# Nanobody mutations at the Atg8C interface

An arginine on a strand of Atg8C, with an aspartate as its neighbor, gives this site adjacent opposite charges. The site also takes in a strand edge and a partly hydrophobic helix. The target is autophagy-related protein 8 C from Monocercomonoides exilis, and the binder is a nanobody.

Target sequence: MGKESAFKSKMSFEARKNEVDKIRRKYPDRIPIICEKSEKSAIPEMSQKKFLVQESITVGEFLTIIRKNIKLNASESIFLFVDNTIPSTGSPLSVVYEDYKSKHPKDDGFLYLTYAGEATFGNL

Starting nanobody: QVQLQESGGGLVQAGGSLRLSCATSTHLSRHLVYAWFRQAPGKEREFVAVLDGSVDSTDYANSVKNRFTISRDNAKNTVYLQMNSLKPEDTAVYYCAATGVTGWEYRPENFLNWGQGTQVTVSS

Structure prediction before any mutation:
């Protein structure tokens, strides 16, 4: 049983799927994304979680947007997760999205991303 | 990587008109959103107008609706802001911006590429 996003908890599957279907009809070359803070991370939460992203935007470029939205100190790192994996920063989000859909064929059509700050735990 | 350069600002009497231009370093893309923002002294940068290339649609801040028109000329790789019936409240530095990442709102934090701005001063 995987962790459910806060967005999924607040909207029914049918409502989420209908929204994706409408968005994809209007913007067929854009990726609908839900990006949420990891529950366990102490970094600031973004005020927006829904994004429409042009196909060629890379993971690294999207991270730049996240940093601008949460105003992190220069020394602080953030990481982006798809499921429990950190995608390559050079990967286009279109590639990430197609891989995600192949692994989640019965989901609503959103790409679900999680961001988290650098782990600050000391030595193990 | 698109570079943006604004021009056409200046001093104008209230009730007058100006046309701002935003020259781009690449062909105008149907996959990008082009927008104008403005910033008056001591205020935050605010949305003025947007042209969404993928659906060829426009939208405007309420304060400029019916007075300003955003448009484009693909042959010249240029986005325009026609400003009519100018008011002293329109005095600001006007910025052109472009992005492949949006939310459901046009927030400055989601724009990756910015011009350096052009000053518009409306005297009473």
């Amino acid at each position: 049983m995987g962790k459910e996003s806060a967005f999924k908890s607040k909207m029914s599957f049918e409502a989420r799927k209908n929204e994706v279907d409408k968005i994809r009809r209007k913007y067929p070359d854009r990726i609908p994304i839900i990006c949420e803070k990891s529950e366990k991370s102490a970094i600031p939460e973004m005020s927006q979680k829904k994004f429409l992203v042009q196909e060629s935007i890379t993971v690294g470029e999207f991270l730049t947007i996240i940093r601008k939205n949460i105003k992190l100190n220069a020394s602080e790192s953030i990481f982006l997760f798809v499921d429990n994996t950190i995608p390559s920063t050079g990967s286009p989000l279109s590639v990430v999205y197609e891989d995600y859909k192949s692994k989640h064929p019965k989901d609503d059509g959103f790409l679900y991303l999680t961001y988290a700050g650098e782990a600050t735990f000391g030595n193990l | 990587q698109v570079q943006l350069q604004e021009s056409g600002g200046g001093l104008v009497q209230a009730g007058g008109s100006l046309r701002l231009s935003c020259a781009t370093s690449t062909h105008l893309s149907r996959h990008l959103v082009y927008a104008w923002f403005r910033q008056a002294p001591g205020k935050e940068r605010e949305f003025v107008a947007v042209l969404d290339g993928s659906v060829d649609s426009t939208d405007y801040a309420n304060s400029v609706k019916n007075r300003f028109t955003i448009s484009r000329d693909n042959a010249k790789n240029t986005v325009y802001l026609q400003m009519n019936s100018l008011k002293p409240e329109d005095t600001a530095v006007y910025y052109c911006a472009a992005t492949g990442v949006t939310g459901w709102e046009y927030r400055p934090e989601n724009f990756l590429n910015w011009g350096q701005g052009t000053q518009v001063t409306v005297s009473s």

All structures and effects on binding are computed, not measured. Numbering is sequential along each chain and follows no antibody scheme. Each variant is made from and compared with the reference, the best design so far.

Initially, CDR1 and CDR2 gather around target Asp29 and Arg30. CDR3 pairs its backbone with target Leu52 and Gln54, and its Val101 rests against target Val53, Ile57, Phe62 and Ile65.

## Asparagine in place of Asp52, alanine in place of Gly103, asparagine in place of Leu112

The predicted effect of these mutations on binding is negative. In CDR2, Asn52 reduces a salt bridge with target Arg30 to a hydrogen bond, and Ser54 loses its bond to that arginine. In CDR3, Ala103 meets target Phe51, while Asn112 puts a polar amide against target Ile65. Lost charge pairing and poorer hydrophobic packing may both contribute.

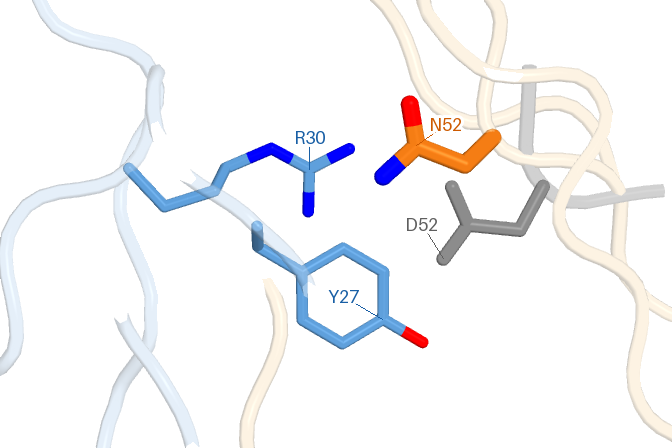
Asparagine (orange) in place of Asp52 (gray), with target Tyr27 and Arg30 (blue). Throughout, dashed lines are the polar contacts of just the one model drawn; the text goes by what most predictions agree on, which may be fewer bonds.

## Tyrosine in place of Gly103, isoleucine in place of Phe111, valine in place of Leu112

The binder with these CDR3 mutations is a far weaker predicted hit than the reference. Beforehand, Gly103 grazes target Gln48, Lys50 and Phe51, binder Phe111 makes a backbone hydrogen bond to target Lys68, and binder Leu112 touches target Ile65. The variant cannot be placed reliably, so contacts cannot explain the drop.

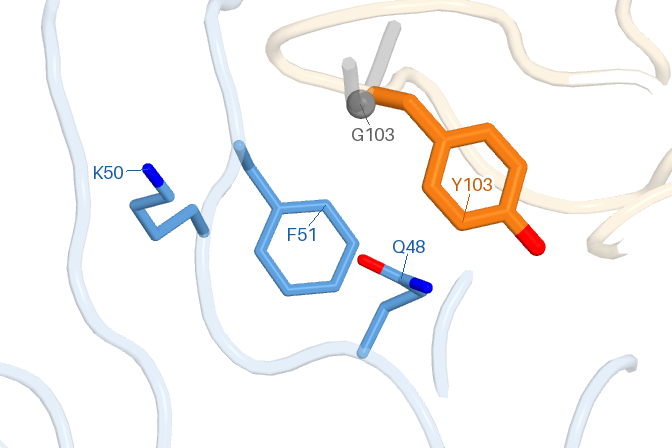
Tyrosine in place of Gly103, with target Gln48, Lys50 and Phe51.

## Phenylalanine in place of His31, asparagine in place of Gly100, isoleucine in place of Thr102

The expected effect of this combination is that binding gets weaker. In CDR1, Phe31 gives up histidine's contacts with target Asp29 and Gln54, and binder Arg30 loses its salt bridge to that aspartate. Binder Asn100 and Ile102 retain the backbone pairing and add packing on target Ile57 and Leu52, apparently too little to compensate.

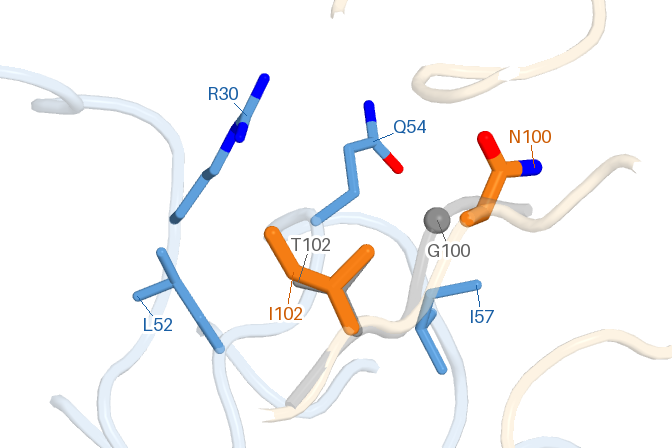
Isoleucine in place of Thr102 and asparagine in place of Gly100, with target Arg30, Leu52, Gln54 and Ile57.

## Proline in place of Trp104

The change to proline is predicted to help binding, and this variant becomes the reference. The CDR3 tryptophan lies against target Ile23, Lys50, Phe51 and Leu52, whereas proline touches only target Gln48. The smaller contact does not explain the gain; proline may restrict the loop to a suitable shape.

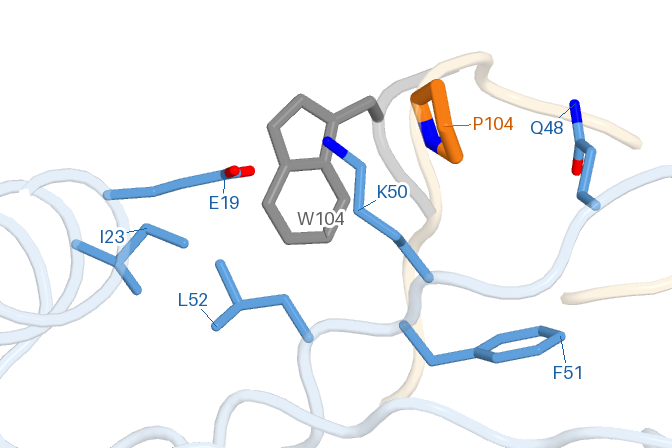
Proline in place of Trp104, with target Ile23, Gln48, Lys50, Phe51 and Leu52.

## Serine in place of Thr102

The serine substitution greatly reduces modelled affinity for the target. In the reference, Thr102 pairs backbones with target Leu52 and also hydrogen-bonds to that backbone through its side chain. Serine keeps only the pairing. Since both carry a hydroxyl, threonine's methyl branch may be what holds it in position.

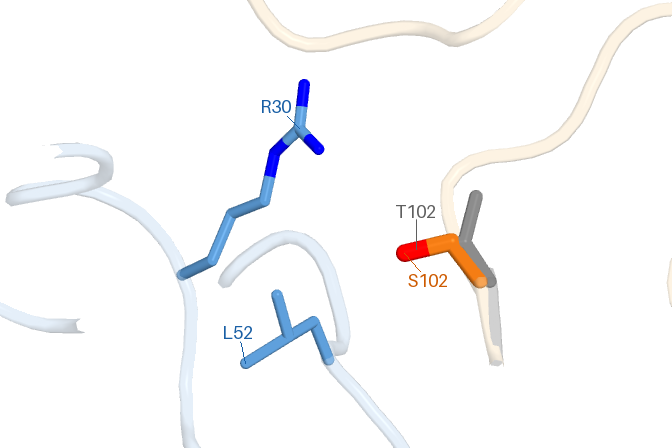
Serine in place of Thr102, with target Arg30 and Leu52.

## Tyrosine in place of Ser54

The computed effect of this tyrosine on binding is neutral. CDR2 exchanges a hydrogen bond to target Arg30 for packing against target Pro28 and Asp29, seemingly an even trade. The reference keeps serine.

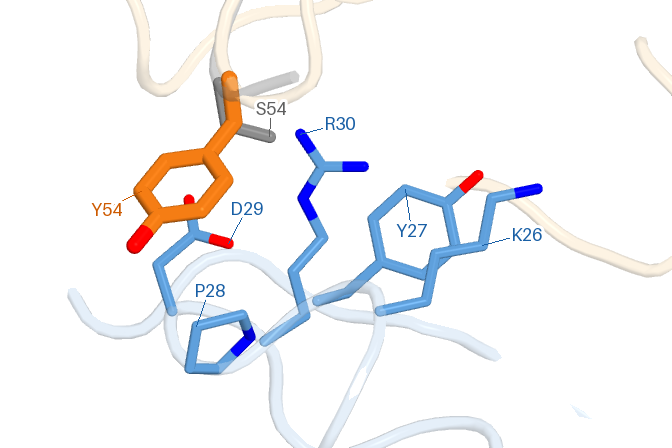
Tyrosine in place of Ser54, with target Pro28, Asp29 and Arg30.

## Serine in place of Gly100, leucine in place of Pro104, tyrosine in place of Glu105

With these mutations, the binder is predicted to be a much weaker hit than the reference. They alter the CDR3 stretch that pairs with target Gln54 and touches target Gln48. No dependable bound structure emerges, and no single mutation can be blamed.

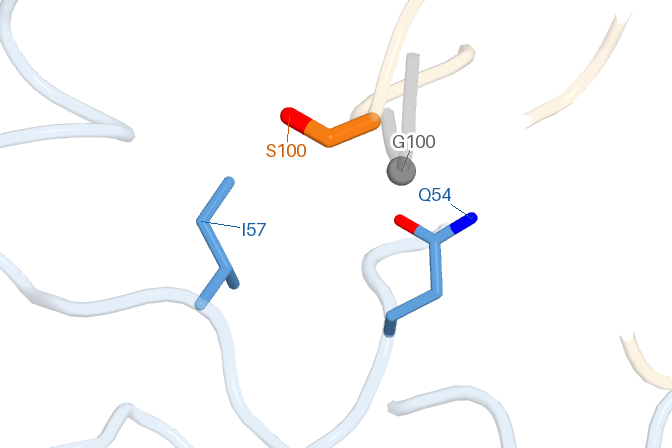
Serine in place of Gly100, with target Gln54 and Ile57.

## Tyrosine in place of Glu109

Binding is expected to get weaker with this CDR3 tyrosine. Both side chains lie against target Lys68 and Asn69, so the contacts offer little explanation. A bulky ring may suit this polar end of the helix poorly.

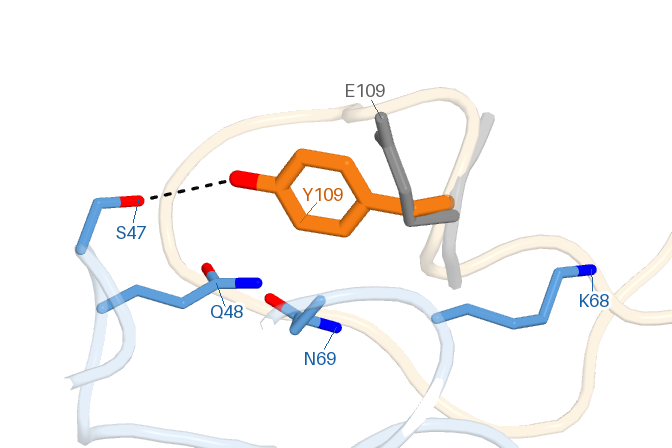
Tyrosine in place of Glu109, with target Ser47, Gln48, Lys68 and Asn69.

## Arginine in place of His31, aspartate in place of Leu32, lysine in place of Ser54

This change greatly helps predicted binding, and all three mutations enter the reference. Binder Arg31 leaves histidine's partners for a salt bridge with target Glu61. Binder Asp32, where leucine had no stable contact, forms a salt bridge with target Arg30 and a backbone hydrogen bond to target Gln54. Binder Lys54 swaps serine's bond to target Arg30 for a salt bridge with target Asp29. Each new charge meets its opposite, which probably explains their joint benefit.

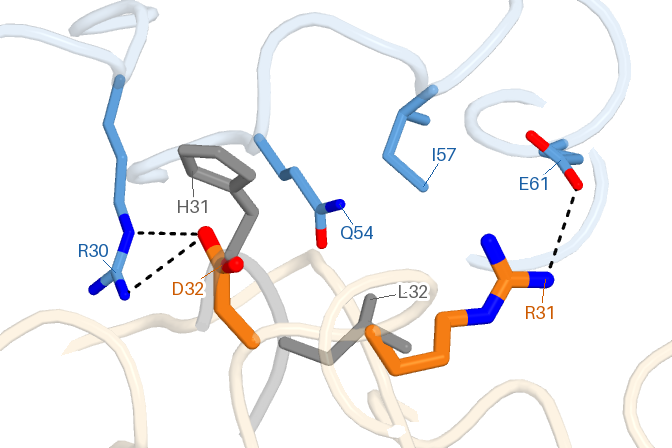
Arginine in place of His31 and aspartate in place of Leu32, with target Arg30, Gln54, Ile57 and Glu61, and the old binder overlaid on the new pose.

## Proline in place of Arg30, threonine in place of Asp32, threonine in place of Gly103

These substitutions sharply reduce predicted affinity. Binder Pro30 and Thr32 only brush the target, and the salt bridges from binder positions 31, 32 and 54 disappear. Binder Thr103 gains packing on target Gln48 and Phe51, but losing the charged network appears to outweigh it.

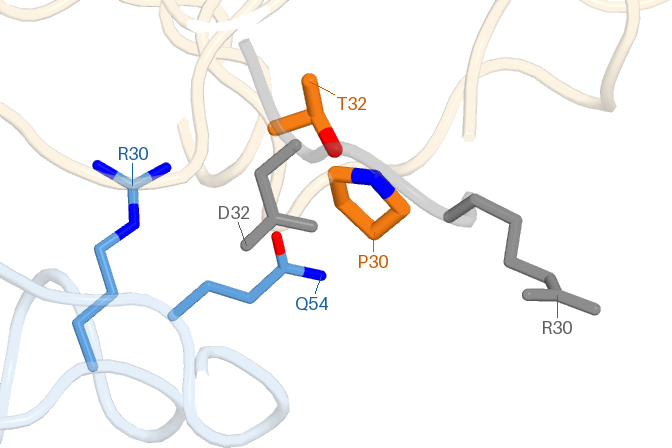
Threonine in place of Asp32 and proline in place of binder Arg30, with target Arg30 and Gln54.

## Histidine in place of Arg31

The modelled effect of restoring histidine is negative. It scarcely reaches target Ile57 and Glu61. Binder Arg30 takes over the salt bridge to that glutamate, but it and binder Asp32 lose their backbone hydrogen bonds to target Gln54, which may be the real cost.

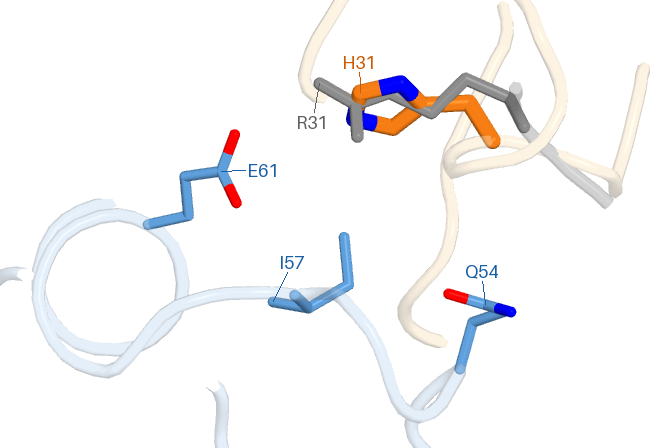
Histidine in place of Arg31, with target Gln54, Ile57 and Glu61.

## Methionine in place of Arg31

The binder with methionine is a predicted hit comparable to the reference, which keeps arginine. Met31 leans on target Ile57, and binder Arg30 again pairs with target Glu61, this time with the bonds to target Gln54 intact. A charge at position 31 therefore seems dispensable.

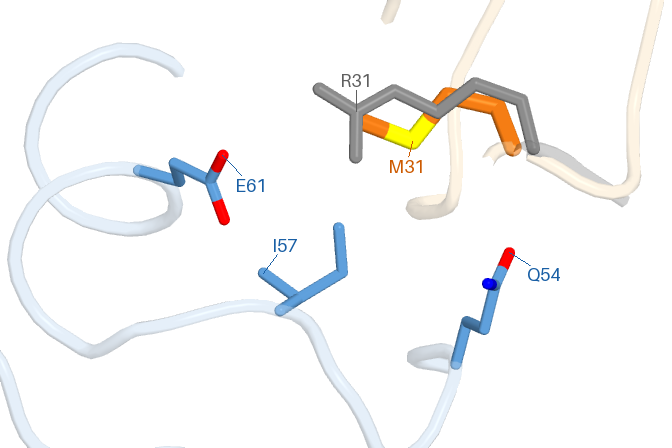
Methionine in place of Arg31, with target Gln54, Ile57 and Glu61.

## Phenylalanine in place of Asp52

The expected effect of phenylalanine is that binding gets much weaker. The ring touches target Tyr27 but cannot replace the salt bridge to target Arg30. Hydrogen bonds from CDR1 to target Gln54 and from the binder's Thr102 side chain to target Leu52 also vanish, suggesting a disturbance beyond CDR2.

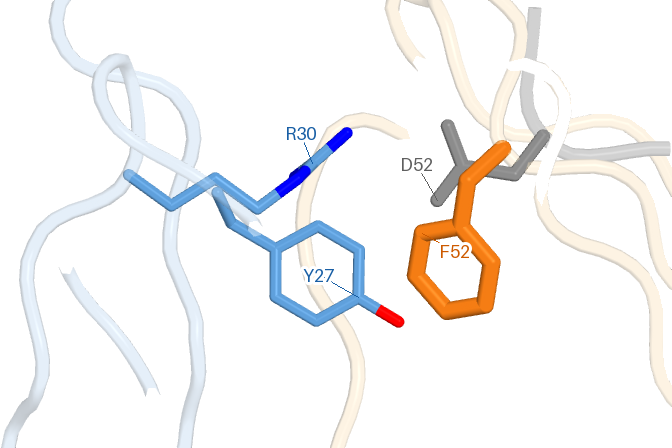
Phenylalanine in place of Asp52, with target Tyr27 and Arg30.

## Lysine in place of Arg107, serine in place of Glu109, methionine in place of Asn110

This CDR3 change helps computed binding, and all three mutations join the reference. Lys107 hydrogen-bonds to target Gln48, which arginine only skims. Binder Ser109 gives up a salt bridge with target Lys71 but hydrogen-bonds to target Asn69. Binder Met110 trades a bond to that asparagine for packing on target Phe51 and Ile65. The polar and hydrophobic partners seem better matched, though individual contributions are unresolved.

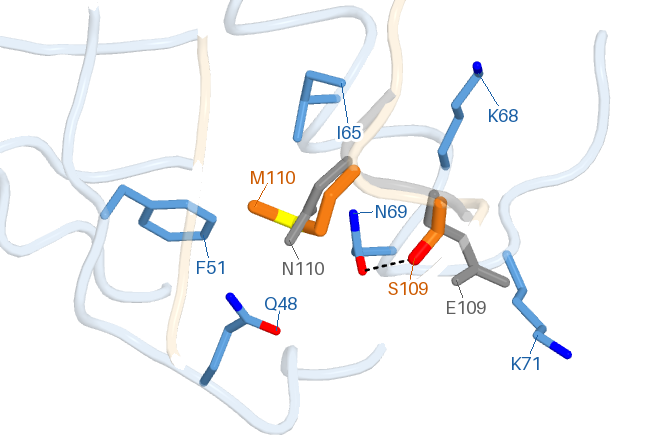
Serine in place of Glu109 and methionine in place of Asn110, with target Phe51, Ile65, Lys68, Asn69 and Lys71.

## Tyrosine in place of Lys54, leucine in place of Val55, phenylalanine in place of Leu112

These substitutions strongly reduce modelled affinity. Binder Tyr54 loses the salt bridge to target Asp29, while binder Leu55 still touches target Tyr27. Binder Phe112 trades contact with target Thr64 for target Ile57, and CDR1 loses backbone bonds to target Gln54. Either polar loss could contribute.

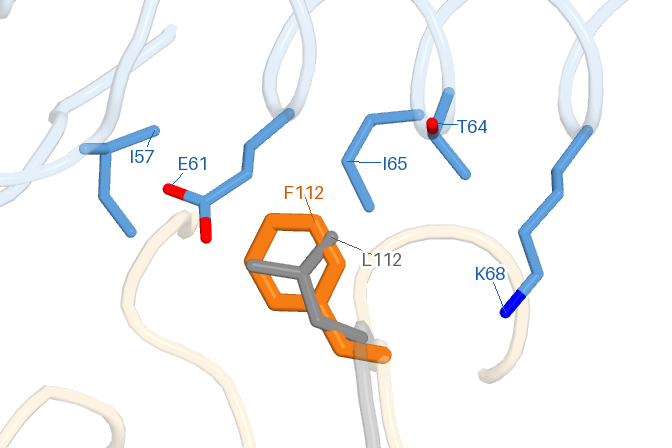
Phenylalanine in place of Leu112, with target Ile57, Glu61, Thr64 and Ile65.

## Tryptophan in place of Leu112

The predicted effect of tryptophan on binding is strongly negative. Leucine fits against target Glu61, Thr64 and Ile65; tryptophan reaches target Ile57 and hydrogen-bonds to the threonine. However, binder Ser29 and Arg30 lose their backbone bonds to target Gln54, and binder Arg31 its salt bridge. The large ring may displace CDR1.

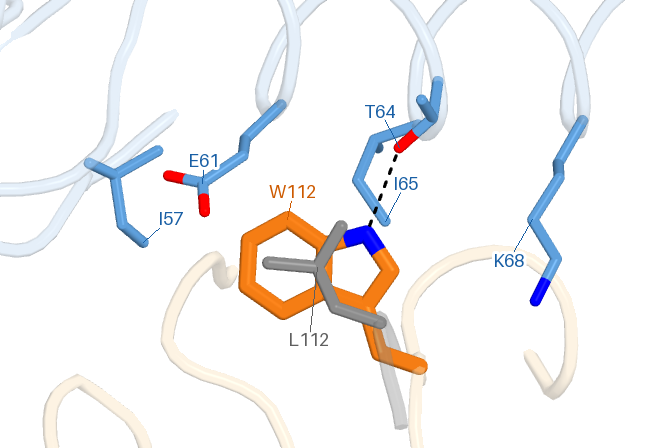
Tryptophan in place of Leu112, with target Ile57, Glu61, Thor64 and Ile65.

## The final design and what Atg8C favors

The best design carries Arg31, Asp32, Lys54, Pro104, Lys107, Ser109 and Met110. Its interface is confidently modelled, and it is predicted to bind far better than the start.

Final sequence: QVQLQESGGGLVQAGGSLRLSCATSTHLSRRDVYAWFRQAPGKEREFVAVLDGKVDSTDYANSVKNRFTISRDNAKNTVYLQMNSLKPEDTAVYYCAATGVTGPEYKPSMFLNWGQGTQVTVSS

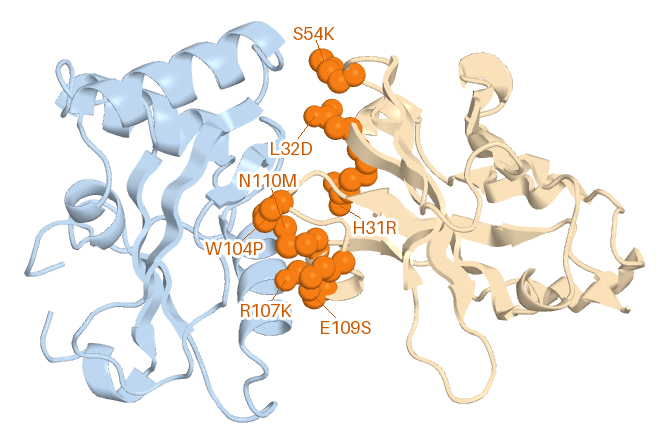
The final complex, with the target pale blue, the binder pale orange and the mutated side chains as orange spheres.

The predictions favor complementary charges: binder Asp32 and Asp52 at target Arg30, binder Lys54 at target Asp29, and a CDR1 arginine at target Glu61. Binder position 31 also accepts methionine.

In CDR3, they favor Gly100 and Thr102 along the target strand, hydrophobic Val101 between them, and proline at 104. Against the helix, they favor a small polar side chain at binder position 109 together with nonaromatic hydrophobic ones at 110 and 112.

They disfavor serine at binder position 102, histidine at 31, and aromatic rings at 52, 109 or 112. Extra local packing appears a poor bargain when it costs CDR1 its backbone hydrogen bonds to target Gln54.